Researcher: The binder covers a surface of the Bacteroidota large ribosomal subunit protein uL24 made of strands, loops and a short helix, where basic side chains surround several nonpolar ones.

The target sequence is: MNKKKLHVKTGDTVKVIAGDERGKTGRIIAVNLEKQRVTIEGLNLVTKHAKPSAQNPQGGINKVEAPIHASNVVLVDPKSGEATKAARRKNSEGKTERYSKKTGEVI

The starting minibinder, 88 residues long, is: ESERERFARELRQAVDGAEDLDATLELFQDRNEDNGTRVFEYQAKLESGELSGAEAARVERELRREEFQHEKYREAIDELLERIERQQ

How do they meet?

Modeller: Through the binder's second and third helices. All structures and binding changes here are computed, not measured. Each mutant is made from and compared with the template, the best design so far.

Researcher: Does D78H improve binding?

Modeller: No, a large regression is predicted. D78, on helix 3, hydrogen-bonds to target H69. With histidine, the binder has no reliable placement, so losing that bond is only a possible cause.

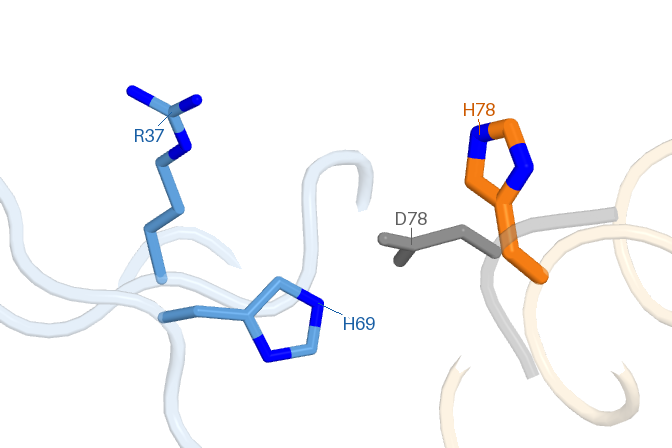
D78H beside target R37 and H69, with the old side chain gray, the new one orange and target residues blue. These views use one predicted model apiece and draw its polar contacts as dashes; the description keeps to bonds found in a majority of the models.

Researcher: Would Q43Y leave binding unaffected?

Modeller: No, predicted binding drops. Q43, on helix 2, hydrogen-bonds to the backbone of target I17 and rests against target R22. A bulky ring may be unable to imitate that amide, though the mutant's position is uncertain.

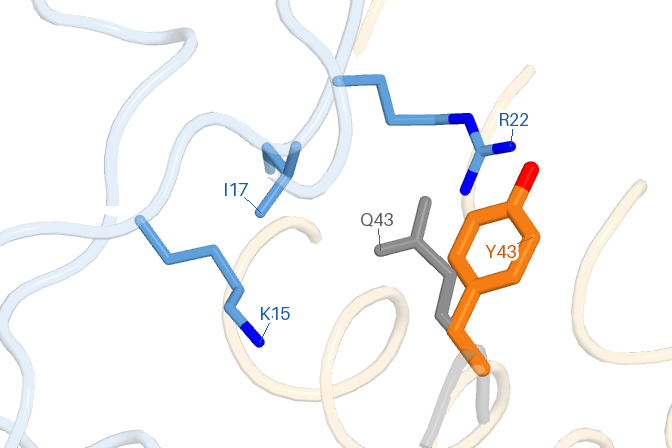
Q43Y with target K15, I17 and R22.

Researcher: Do D22Y, N32Y and F40W together impair binding?

Modeller: Yes, severely, in the prediction. On helix 2, D22 lies against target M1 and N2, N32 grazes target S71, and F40 nestles among target K15, I17, V76, E82 and A83. The larger side chains may crowd the interface, but no dependable complex emerges, and none can be blamed alone.

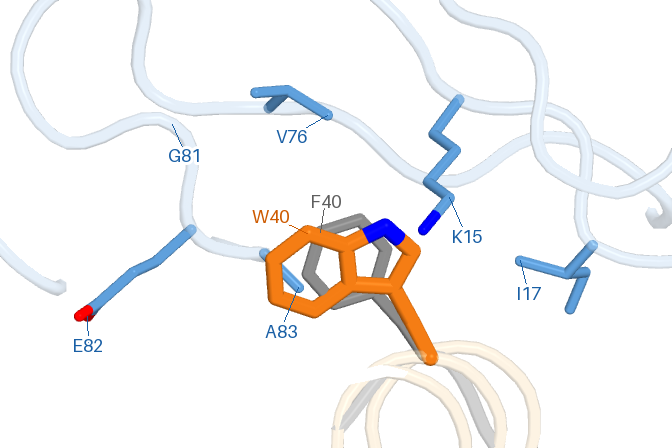
F40W, overlaid on the template's pose, with target K15, I17, V76, E82 and A83.

Researcher: Is T37V an improvement?

Modeller: Yes, a large predicted one. T37, on helix 2, only skims target V74, A83 and K85, whereas valine settles against A83. Binder F40 also shifts from target I17 to V74. Replacing a hydroxyl with a methyl preserves size and probably suits this nonpolar patch better. This mutant becomes the template.

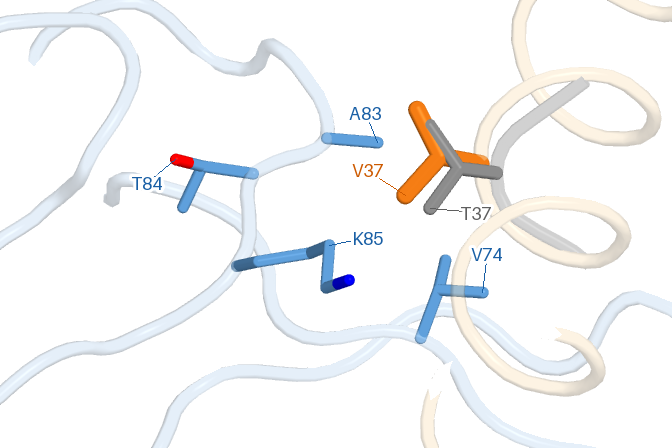
T37V with target V74, A83, T84 and K85.

Researcher: Would Q29N, D78Y and I84A leave binding unchanged?

Modeller: No, it is expected to fall. Binder positions 29 and 84 lose faint contacts, with target K5 and Q36 and with target N2 respectively. Y78 leans on target H69, but binder R74 loses that contact, so the ring may merely displace a neighbour.

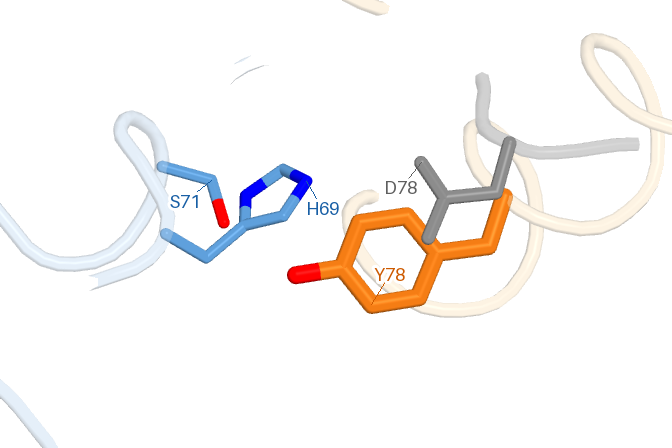
D78Y with target H69 and S71.

Researcher: Does D30Y impair binding?

Modeller: Yes, modelled binding is impaired. D30, on helix 2, forms a salt bridge with target K85, which tyrosine hardly reaches. Binder V37 also leaves target A83, although F40 regains target I17. The negative charge probably matters here.

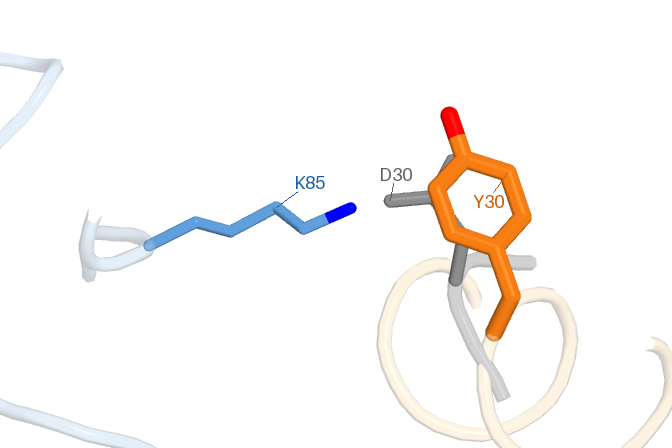
D30Y with target K85.

Researcher: Does E33R improve binding?

Modeller: No, the prediction is a regression. E33, on helix 2, lies against target H7 and K85. Arginine keeps the H7 contact but brings a positive charge near K85, which likely repels it.

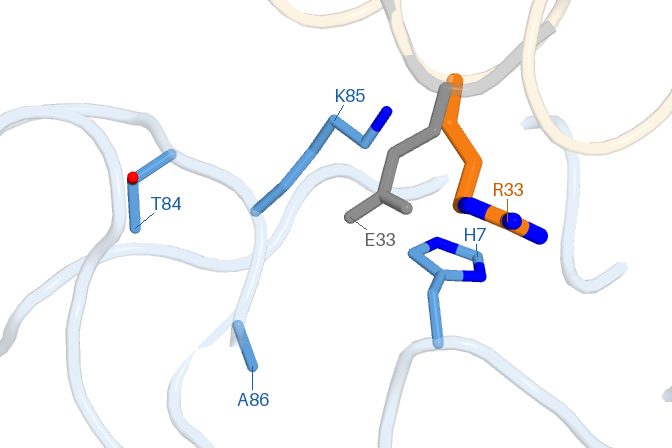
E33R with target H7, T84, K85 and A86.

Researcher: Is binding unaffected by D30H with V37W?

Modeller: No, computed binding drops. Tryptophan spreads beyond target A83 to V74, T84 and K85, but H30 loses the K85 salt bridge. Binder E33 also loses target K85, and F40 loses target K15 and E82. New contacts elsewhere, including a salt bridge from D78 to target R37, apparently fail to compensate.

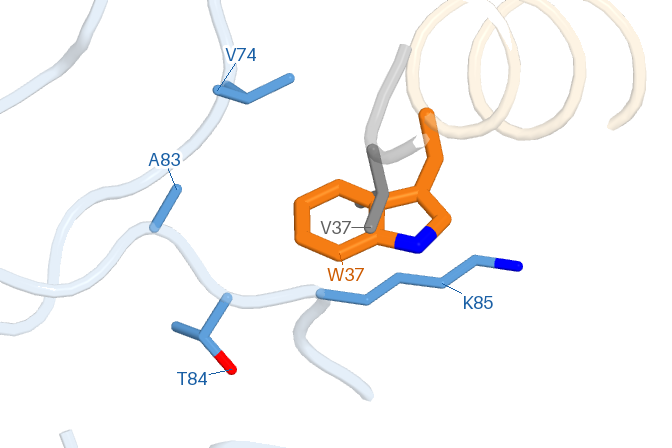
V37W with target V74, A83, T84 and K85.

Researcher: Do E33F, L63F and L81Y impair binding?

Modeller: Yes, the predicted loss is large. In the template, E33 meets target H7 and K85, while on helix 3, L63 brushes target R22 and L81 sits against target K4 and Q36. The mutant cannot be placed reliably, so contacts do not reveal which ring is harmful.

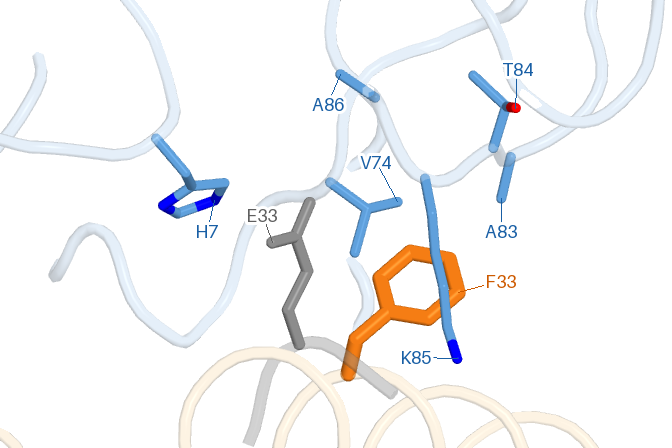
E33F with target H7, V74, A83 and K85.

Researcher: Is E26L with Q43I an improvement?

Modeller: Yes, predicted binding improves. Position 26, on helix 2, has no stable contact before or after, and I43 trades the backbone bond to target I17 for a glancing contact with target R22. The benefit may be indirect: V37 gains target T84, and F40 gains target V16 and I17 while losing E82. Both substitutions join the template.

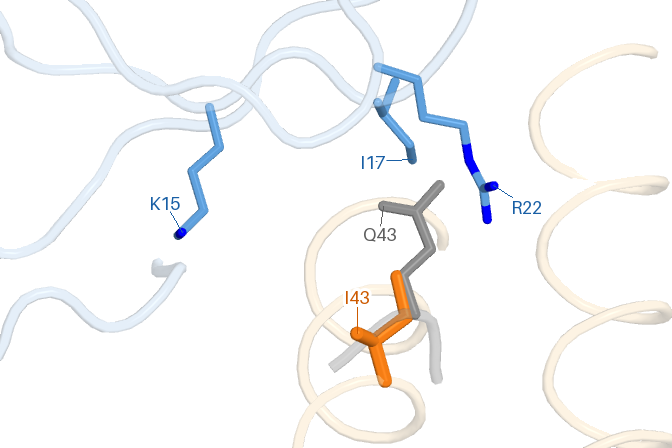
Q43I with target K15, I17 and R22.

Researcher: Would R74Y leave binding unaffected?

Modeller: Yes, essentially, in the prediction. At this helix 3 position, both side chains rest on target H69 and S71, suggesting that a positive charge is dispensable. Nearby contacts shift without net benefit, and the template keeps R74.

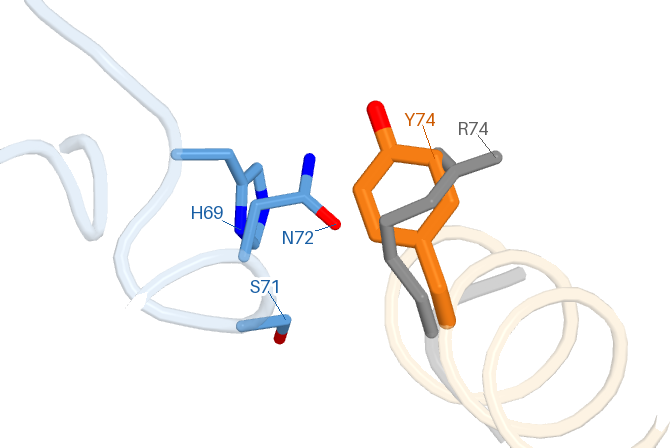
R74Y with target H69, S71 and N72.

Researcher: Do G36W, F40L and D78Y impair binding?

Modeller: Yes, modelled binding falls sharply. G36, on helix 2, sits just within reach of target I17 and V74, where tryptophan may not fit. Leucine shrinks the side chain covering target K15, V16, I17, V74 and A83, and tyrosine replaces the aspartate bonded to target H69. Without a trustworthy pose, the cause remains open.

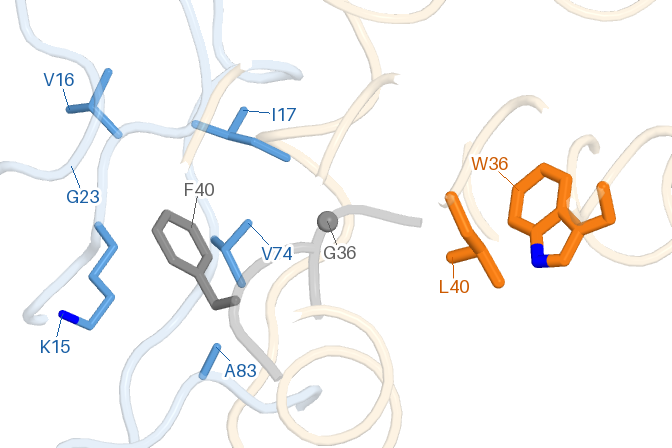
F40L and G36W, overlaid on the template's pose, with target K15, I17, V74 and A83.

Researcher: Does V39I improve binding?

Modeller: No, predicted binding is neither better nor worse. V39, on helix 2, rests on target I17. Isoleucine touches it more lightly, while F40 gains target G23 and H70 gains target N72, perhaps evening things out. The template stays.

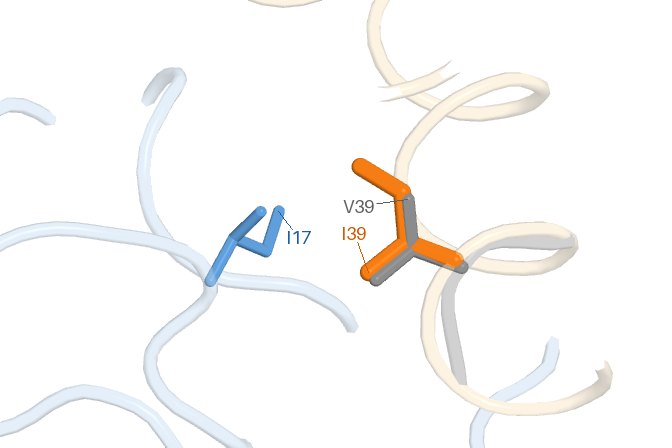
V39I with target I17.

Researcher: Would V39I with F40Y leave binding unchanged?

Modeller: No, it is expected to drop. I39 keeps the contact with target I17. Y40 hydrogen-bonds to the backbone of target G81 and reaches E82, but leaves target V16 and I17. Since V39I alone is neutral, tyrosine is the likelier cause, perhaps because its hydroxyl draws the ring off nonpolar surface.

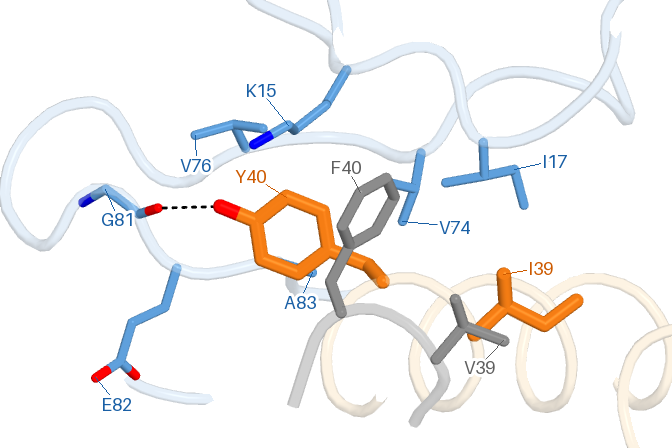
F40Y and V39I with target K15, I17, V74, G81 and E82.

Researcher: Do H70L and R74K impair binding?

Modeller: Yes, according to the prediction. On helix 3, L70 still meets target I17 but cannot make histidine's hydrogen bond to the backbone of target S71. K74 keeps target H69 but also loses S71. Releasing that serine plausibly contributes, even though binder N32 now bonds to it.

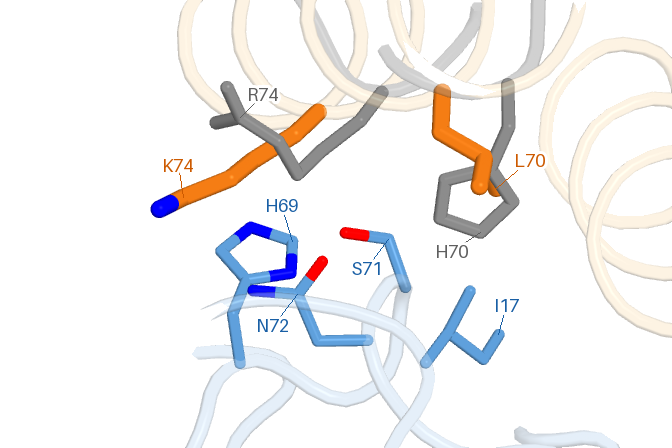
R74K and H70L with target I17, H69, S71 and N72.

Researcher: Do Q29T, V39M and H70M improve binding?

Modeller: No, a regression is computed. Both methionines maintain contact with target I17, but the hydrogen bonds from Q29 to target Q36 and from H70 to target S71 disappear. V37 also loses target A83 and T84. Any of these losses could contribute.

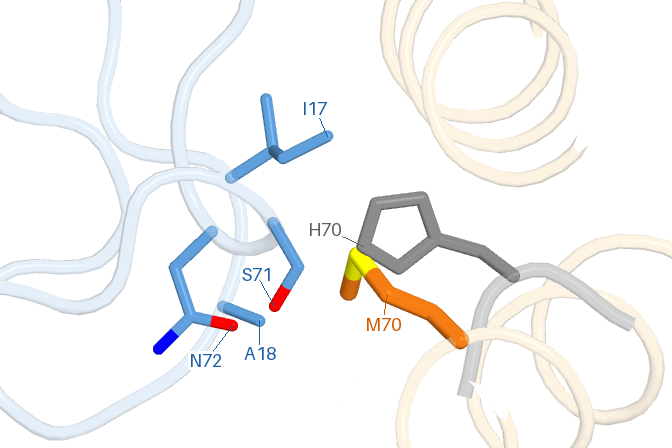
H70M with target I17, A18, S71 and N72.

Researcher: Would N32Q, V39I and I43Q leave binding unaffected?

Modeller: No, predicted binding rises. Q43 restores the backbone bond to target I17, I39 keeps the packing there, and Q32, like asparagine, only grazes target S71. H70 gains packing against S71, while Q29 loses its bond to target Q36. The restored bond may help, but its effect is not isolated. All three enter the template.

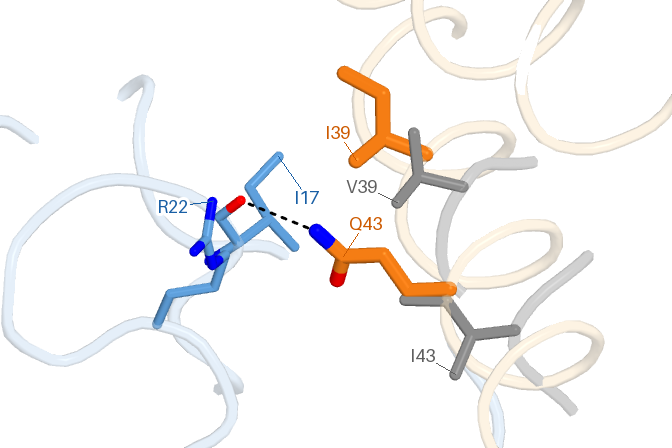
V39I and I43Q with target I17 and R22.

Researcher: Do Q32Y, D34E and V37I impair binding?

Modeller: Yes, a steep drop is predicted. In the template, Q32 skims target S71, D34 pairs with target K85, and V37 fits against target A83. Each replacement is larger, so crowding is plausible, but the mutant's placement is too uncertain to tell.

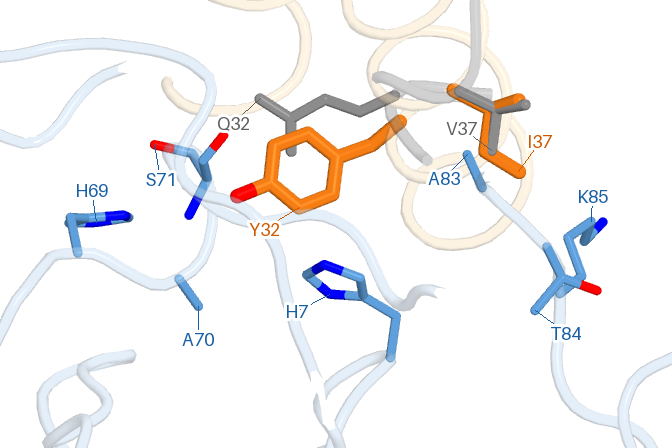
V37I and Q32Y with target H69, S71, A83 and K85.

Researcher: Do L26E, Q32N and R74E improve binding?

Modeller: No, they give a large predicted regression. E26 turns leucine's packing on target K5 into a salt bridge, and N32 remains marginal at target S71. Where R74 rests on target H69, E74 hydrogen-bonds to both H69 and S71. These seemingly favorable contacts do not explain the result.

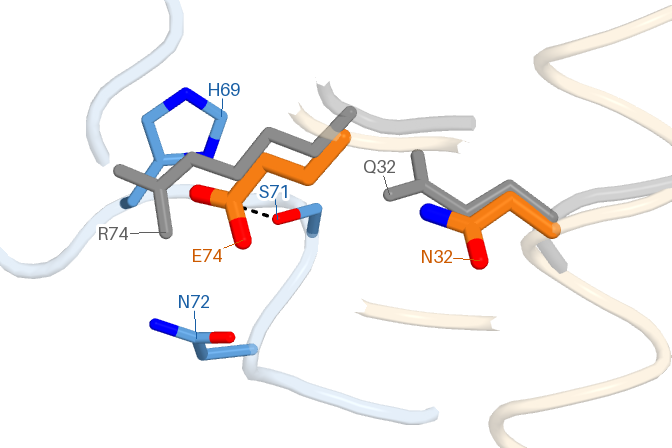
R74E and Q32N with target H69, S71 and N72.

Researcher: Which design ranks highest overall?

Modeller: The one carrying E26L, N32Q, T37V and V39I, which is predicted to bind far better than the start, with a confidently modelled interface.

Its sequence is: ESERERFARELRQAVDGAEDLDATLLLFQDRQEDNGVRIFEYQAKLESGELSGAEAARVERELRREEFQHEKYREAIDELLERIERQQ

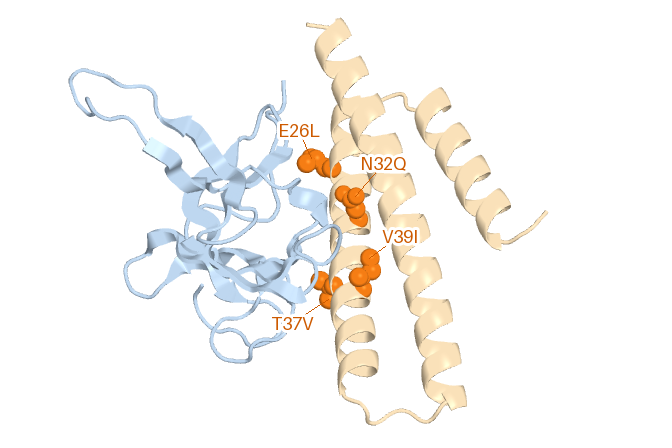
The final complex, with the target pale blue, the binder pale orange and side chains that differ from the start as orange spheres.

Researcher: What does this target want from a binder?

Modeller: The predictions favor a compact nonpolar centre on helix 2. The clearest preference is valine at 37, against target A83. Beside it, they favor phenylalanine at 40, over target K15, V74 and A83, and valine or isoleucine at 39, against target I17.

Around that centre, they favor acidic side chains facing lysines: D30, E33 and D34 around target K85, and E41 by target K102, though only 30 and 33 are tested singly. The best design also has Q43 and H70 bonding to the target backbone at I17 and S71, and leucines at 26 and 81 against target K5 and K4. Near target H69, aspartate is favored at 78, while 74 accepts arginine or tyrosine.

The predictions disfavor positive charge near target K85, nonpolar replacements for H70 in the combinations tried, and enlarging several interface side chains at once. An extra hydrogen bond or salt bridge does not by itself mean better predicted binding.